# Fitting a minibinder to a DNA repair methyltransferase

An arginine projects from a helix at one end of this site on the methylated-DNA--protein-cysteine methyltransferase of Ruoffia. Beyond it lie loops and a helix bearing both hydrophobic and charged side chains. Every structure here is a computed model, and every outcome is predicted from such models rather than measured.

Target: MERKFTLSPTLYYTFHTVFNRLYTIASTEKGLAYVSPDDGDITILEKLFKGFTIQEDESINAESIKQLQEYTQGSRNEFDLVLDIQNGTPFQQSIWKALLDVPYGRTIHYGALAENINNPKAVRAVGGAVGQNPISIIIPCHRIIGKNGSLTGYNGGINVKMKLLDIEGIQYTG

Starting binder: QQPIAKLTIKEREQLGQAYEPVAQEFMASMAAKFKNDEDVTDADEDAHHNKMKAVLKKFMEELAAQ

A model of the two together, with the target as the first chain:
């Protein structure tokens, strides 16, 4: 039996405080791959990036952190970052790509998002895709609001969603 | 007028904490419907919205009693 060597890809992470929570910011050499309020627990990275060498490196993440700081301070409305989406099914990735087209200060409801990707079954899966967003804030799942202005839910906690909507000047009713 | 817009930052955080169990229930319900190949209907969304409105109503009443 013949064994083959392949080079293991590397995921470079660092921590950054956003909204008094410790976020994990992680990139590959291709781009930003992960942003989540994991409170310093990197064991989730081992699960989500199986087969990667995982190591700490702040410098590769410095531009992403700078843009996150600018956004949370209200001086940036759009991210200019290369994303390397390593997770999710092709269908979930199509939902995340459609969300990237929802502008700062605007919202979309689940049904409209499904129509944008020409898949009426997307309504069933949008909640799952929102809950598994690998790059929080940059992929703007917080901009998904119910038809009546309902907050619905948010994987990082509804407090974070409310803060993001407040930054963007988006009104919501509950 | 939007009652949430009048809240302080701390009050909005408290409201978010009150919403969290209802929001998590809805997210879990949507995940379960996906597993069972079921649609999220307008009735599902309406029921969730009514639960969120009830949380807001109770929160505002408790705040006013202070």
């Amino acid at each position: 039996m013949e064994r083959k060597f392949t080079l293991s890809p590397t995921l470079y992470y660092t921590f950054h405080t956003v909204f008094n929570r410790l976020y994990t910011i992680a990139s590959t050499e291709k781009g930003l791959a992960y942003v989540s309020p994991d409170d310093g627990d990197i064991t989730i990275l081992e699960k989500l990036f199986k087969g990667f060498t995982i190591q700490e490196d702040e410098s590769i993440n410095a531009e992403s952190i700078k843009q996150l700081q600018e956004y949370t301070q209200g001086s940036r409305n759009e991210f200019d970052l290369v994303l390397d989406i390593q997770n999710g099914t092709p269908f979930q990735q199509s939902i995340w790509k459609a969300l990237l087209d929802v502008p700062y200060g605007r919202t979309i409801h689940y049904g409209a998002l499904a129509e944008n990707i020409n898949n009426p079954k997307a309504v069933r899966a949008v909640g799952g895709a929102v809950g598994q967003n690998p790059i929080s804030i940059i992929i703007p799942c917080h901009r998904i609001i119910g038809k009546n202005g309902s907050l619905t839910g948010y994987n990082g906690g509804i407090n974070v969603k409310m803060k993001l909507l407040d930054i963007e000047g988006i009104q919501y009713t509950g | 007028q939007q009652p949430i817009a009048k809240l302080t930052i701390k009050e909005r955080e408290q409201l978010g904490q009150a919403y969290e169990p209802v929001a998590q229930e809805f997210m879990a319900s949507m995940a379960a419907k996906f597993k069972n190949d079921e649609d999220v209907t307008d009735a599902d969304e309406d029921a969730h919205h009514n639960k969120m409105k009830a949380v807001l109503k109770k929160f505002m009443e408790e705040l006013a009693a202070q």

The binder has 66 residues and meets the target with two helices and neighbouring loops. Each candidate is made from, and compared with, the parent sequence, meaning the best design so far. Swaps are always in the binder.

## 1. D42A

D42, in binder helix 2, only grazes target K147. What happens when it becomes alanine?

Prediction: The candidate ranks worse. A42 has no lasting target contact. Losing a negative charge near the lysine may matter, though so faint a contact explains little.

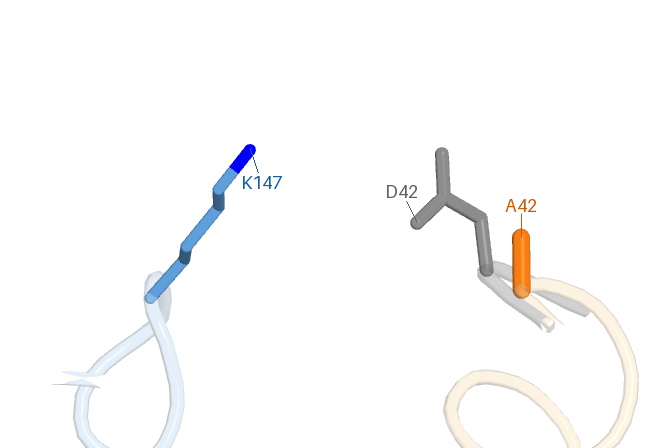
D42A beside target K147, with the old side chain gray, the new one orange and target residues blue. In every panel, a dashed line is a polar contact in that particular model; the text goes by what most predictions agree on, which may be fewer bonds.

## 2. F34E

F34, in helix 1, rests against target R124 and A125. How does glutamate fare there?

Prediction: It ranks better, and F34E enters the parent sequence. E34 keeps the same neighbours, while binder V40 now meets target R124. An acid probably suits the positively charged arginine better than a phenyl ring does.

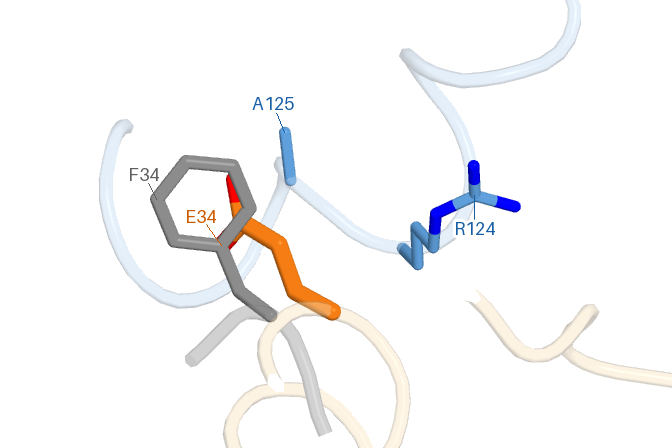
F34E with target R124 and A125.

## 3. M52R

M52, in helix 2, lies against target L151 and G174. What does arginine do in its place?

Prediction: This candidate is far inferior by the score. R52 keeps those contacts and hydrogen-bonds to the target backbone at T152 and G174, but binder H48 trades its backbone bond from target L151 to T152, and binder E20 and V40 lose packing. Placing a charge beside the leucine may cost more than the new bonds repay.

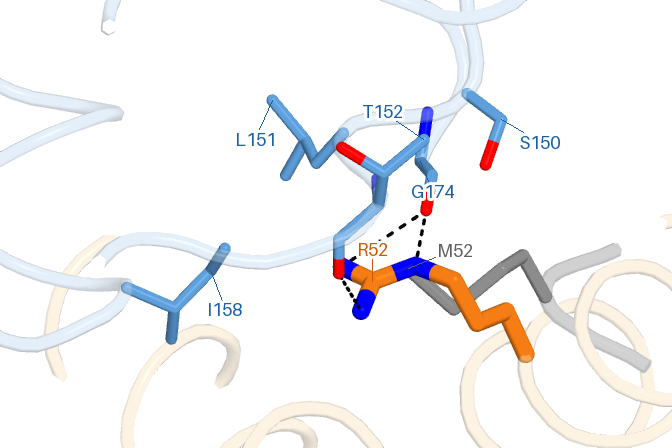
M52R among target L151, T152 and G174.

## 4. E20L and D39S

E20, in helix 1, touches target I158 and hydrogen-bonds to its backbone, while loop residue D39 forms a salt bridge with target R124. What follows when they become leucine and serine?

Prediction: The pair ranks worse. L20 contacts target G157 and I158, but its side chain cannot hydrogen-bond, and S39 hardly reaches the arginine. Either lost polar interaction could be responsible.

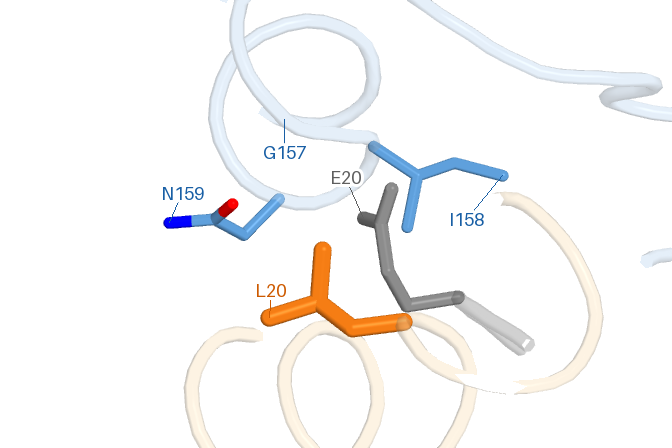
E20L near target G157 and I158.

## 5. M30Y and H48Y

M30, in helix 1, leans on target Y110, and H48, in helix 2, bonds to the backbone of target L151. How does tyrosine do at both positions?

Prediction: The result is inferior by the score. Those interactions survive and Y48 adds packing against target L151 and T152, but binder D42 loses a salt bridge it makes with target K147 in the parent sequence. The larger rings may shift the fit.

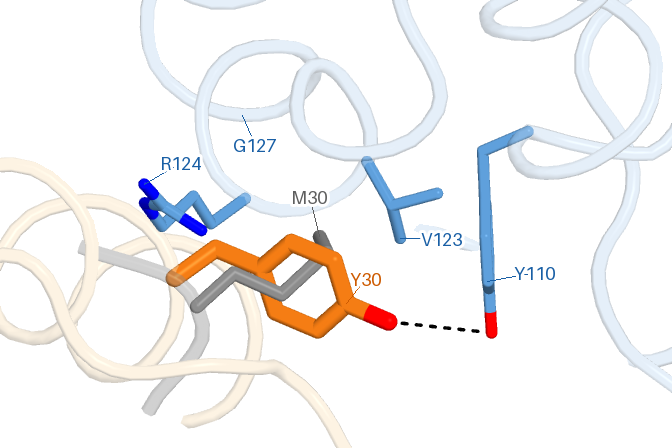
M30Y with target Y110, V123, R124 and G127.

## 6. A23Q and K33Y

In helix 1, A23 sits against target T152 and K33 brushes target R124. What comes of glutamine and tyrosine here?

Prediction: The candidate ranks far worse. Q23 reaches target G153, I158 and the backbone of Y154, Y33 remains peripheral, and binder V40 leaves target R124. Crowding at position 23 is plausible, but neither swap is tested alone.

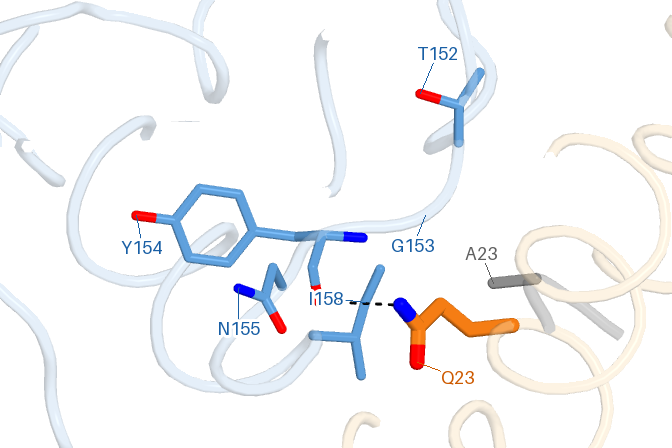
A23Q beside target T152, G153, Y154 and I158.

## 7. D37S

Loop residue D37 makes a salt bridge with target R124. How does serine compare?

Prediction: The ranking is essentially unchanged, and the parent sequence stays. S37 makes only glancing contact with the arginine, while binder E20 gains contact with target G157. Binder E34 and D39 may supply enough negative charge without it.

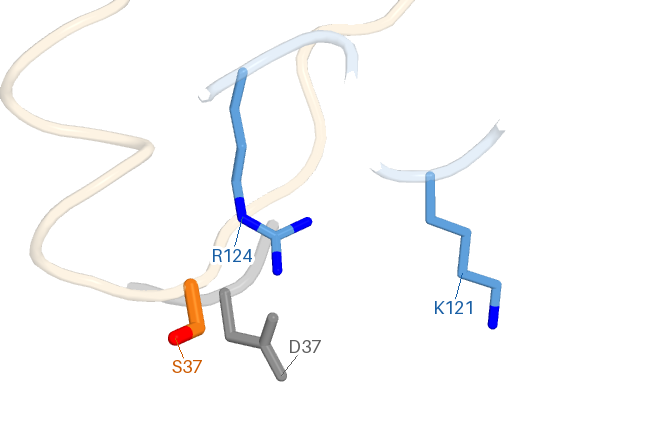
D37S near target K121 and R124.

## 8. Y19F and D37L

Y19, in helix 1, nestles among target L151, I158, M162 and G174, and D37 pairs with target R124. What if they become phenylalanine and leucine?

Prediction: This ranks worse. F19 keeps the tyrosine's neighbours, L37 skims target K121 and R124, and binder D39 also loses its salt bridge. Reduced charge pairing at the arginine is a likely cause, although the missing hydroxyl may contribute.

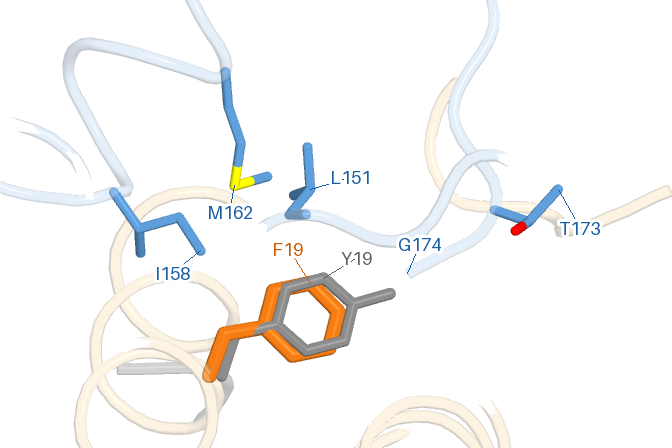
Y19F among target L151, I158, M162 and G174.

## 9. E20W and M27S

E20 bonds to the backbone of target I158, and M27, further along helix 1, covers target G127, V130 and G153. Where do tryptophan and serine leave the design?

Prediction: By the score, it is far inferior. The binder cannot be placed reliably, so new contacts are unknown. Added bulk at position 20 and lost hydrophobic surface at 27 could each disturb the fit.

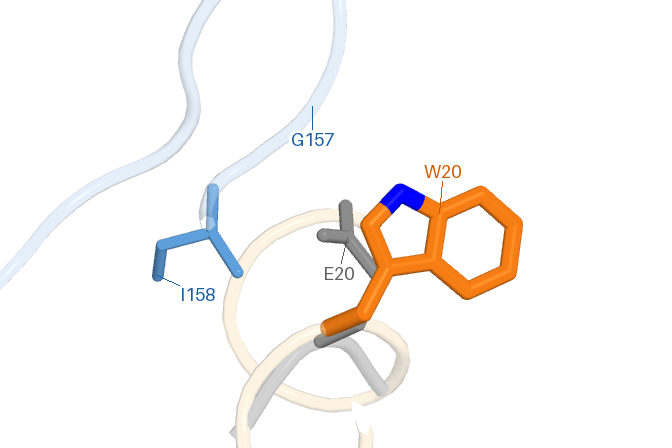
E20W with target G157 and I158.

## 10. E13H and E20S

E13, in helix 1, forms a salt bridge with target K163, while E20 holds the backbone of target I158. What is the effect of histidine and serine?

Prediction: The candidate ranks worse. Both interactions disappear, leaving H13 just within reach of target N159 and S20 of I158. Serine is probably too short to stand in for glutamate, though the swaps cannot be separated.

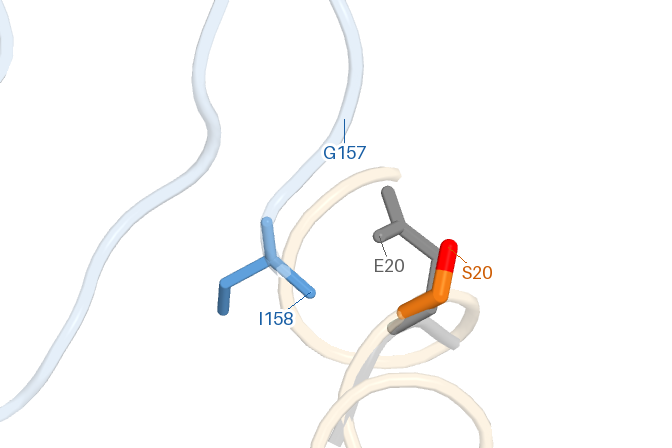
E20S near target G157 and I158.

## 11. E20W

What happens when tryptophan alone replaces E20, the hydrogen-bond partner of target I158?

Prediction: It ranks far worse, so this swap is damaging even without M27S. W20 lies against target G157 with no backbone bond, and binder D42 loses its bridge to target K147. Every replacement tried at position 20 gives up the backbone bond, suggesting that it matters.

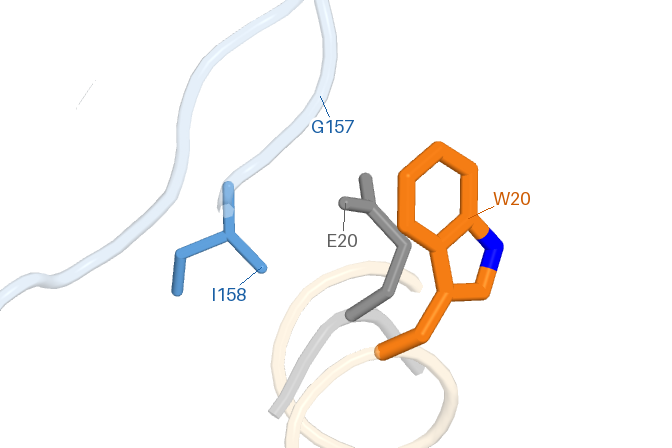
E20W beside target G157 and I158.

## 12. R12L and E13L

In helix 1, R12 and E13 form salt bridges with target D166 and K163, respectively. How does a pair of leucines fare?

Prediction: The pair is far inferior by the score. L12 only skirts target N159, M162 and D166, while L13 rests on N159. This face of the target helix seems to need charge pairing, which leucine cannot offer.

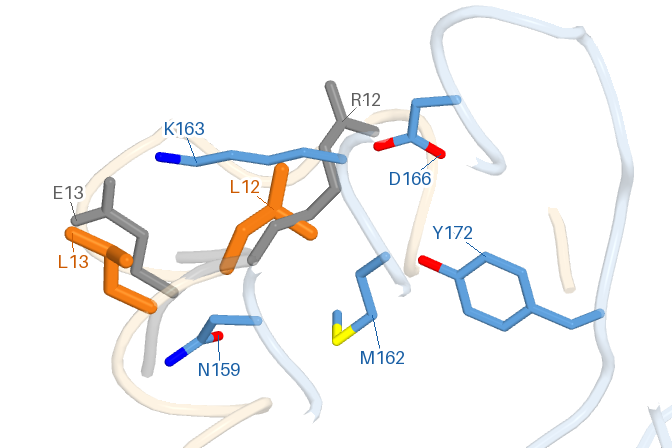
R12L and E13L facing target N159, M162, K163 and D166.

## 13. R12K and K53Q

R12 pairs with target D166, and K53, in helix 2, scarcely meets target G174. What do lysine and glutamine bring?

Prediction: The candidate ranks better, and both swaps join the parent sequence. K12 keeps the salt bridge and adds contact with target M162, Q53 hydrogen-bonds to the backbone of target T173, and binder E45 settles against target K147. Either swap may help by adding contact while the charge pairing stays intact.

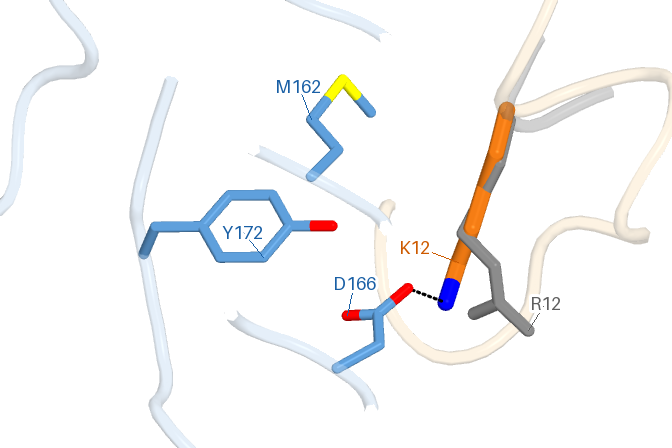
R12K with target M162, D166 and Y172.

## 14. I4L and Q53H

I4, in the binder's opening loop, touches target Y172, and Q53 bonds to the backbone of target T173. How do leucine and histidine compare?

Prediction: They rank worse. L4 still meets the tyrosine, but H53 loses the bond and only grazes target G174. That loss is the likelier explanation, although leucine's different branching could also matter.

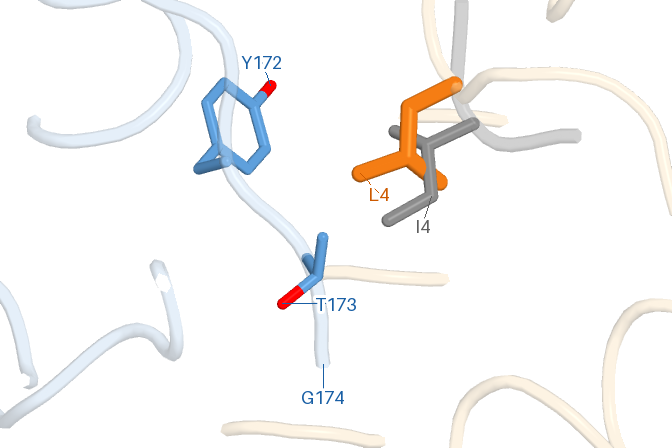
I4L beside target Y172, T173 and G174.

## 15. A23W and E34Y

A23 now sits at the edge of contact with target T152, G153 and I158, while E34 lies against target R124 and A125. What happens with tryptophan and tyrosine?

Prediction: The candidate is inferior by the score. W23 bonds to the backbone of target T152 and spreads over G153, Y154, G157 and I158, but binder E20 loses its hold on that isoleucine. Y34 keeps its neighbours without the charge. The new contacts may displace more useful ones, and removing the acid may add to the cost.

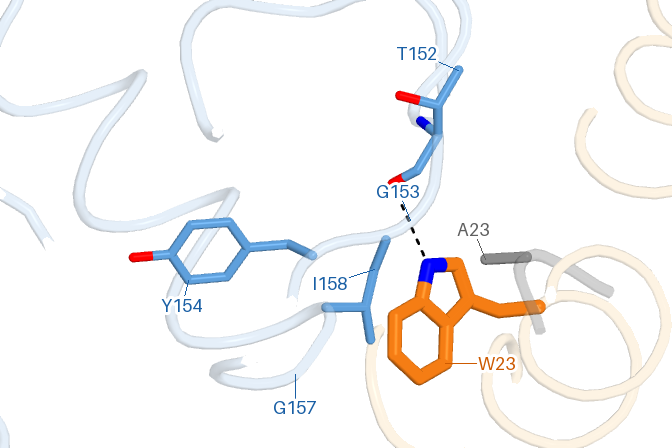
A23W among target T152, G153, Y154, G157 and I158.

## 16. E13Y and M52I

E13 bridges to target K163, and M52 contacts target L151 and G174. What results from tyrosine and isoleucine?

Prediction: The candidate ranks about level, and neither swap is kept. Y13 lies against target N159 with a backbone hydrogen bond, I52 retains only target G174, and binder A23 gains contact with target I158. The salt bridge appears replaceable, though opposing effects could be cancelling.

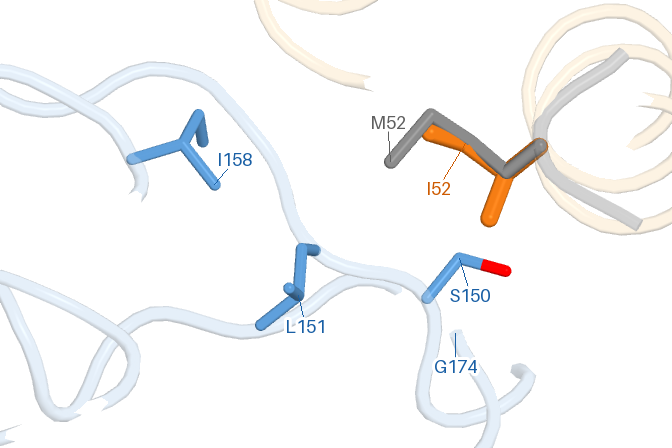
M52I with target L151, I158 and G174.

## 17. Q2N and E45F

Loop residue Q2 has no stable target contact, while E45, in helix 2, touches target K147 and bonds to its backbone. How do asparagine and phenylalanine fare?

Prediction: The result is superior by the score, and both swaps are kept. N2 hydrogen-bonds to target Q171 and the backbone of Y172, while F45 settles against target Y110 and V123. An anchored terminus, added hydrophobic packing or both may explain the gain.

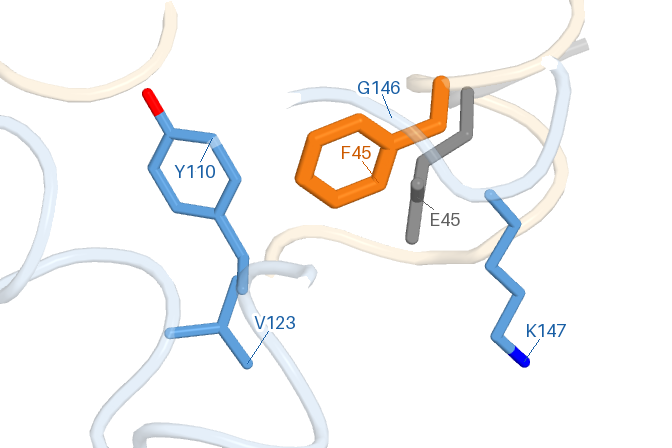
E45F near target Y110, V123 and K147.

## What the target wants

Candidate 17 is the best overall. It carries Q2N, R12K, F34E, E45F and K53Q, ranks far better than the start, and has a confidently modelled interface.

Final binder: QNPIAKLTIKEKEQLGQAYEPVAQEFMASMAAKEKNDEDVTDADFDAHHNKMQAVLKKFMEELAAQ

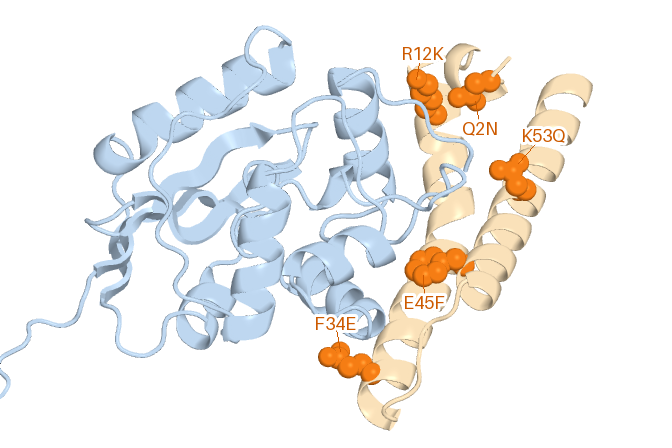
The final complex, with the target pale blue, the binder pale orange and side chains that differ from the start as orange spheres.

The predictions favor a hydrophobic centre, with binder Y19 and M52 around target L151, and binder F26, M27 and M30 against target T152, G153 and Y110. Beside it, they favor glutamate at binder position 20, bonded to the backbone of target I158.

At the edges, they favor matched charges: a positive residue at binder position 12 for target D166, and acids such as binder E34 and D39 around target R124. Binder positions 13 and 37 look more tolerant. Amides at 2 and 53 for the target's tail, and an aromatic ring at 45 for target Y110 and V123, are supported only by paired swaps.

The predictions argue against replacing binder E20, putting arginine at 52 or making both 12 and 13 leucine, and less certainly against enlarging A23. Extra contacts tend not to pay when they displace existing hydrogen bonds or salt bridges.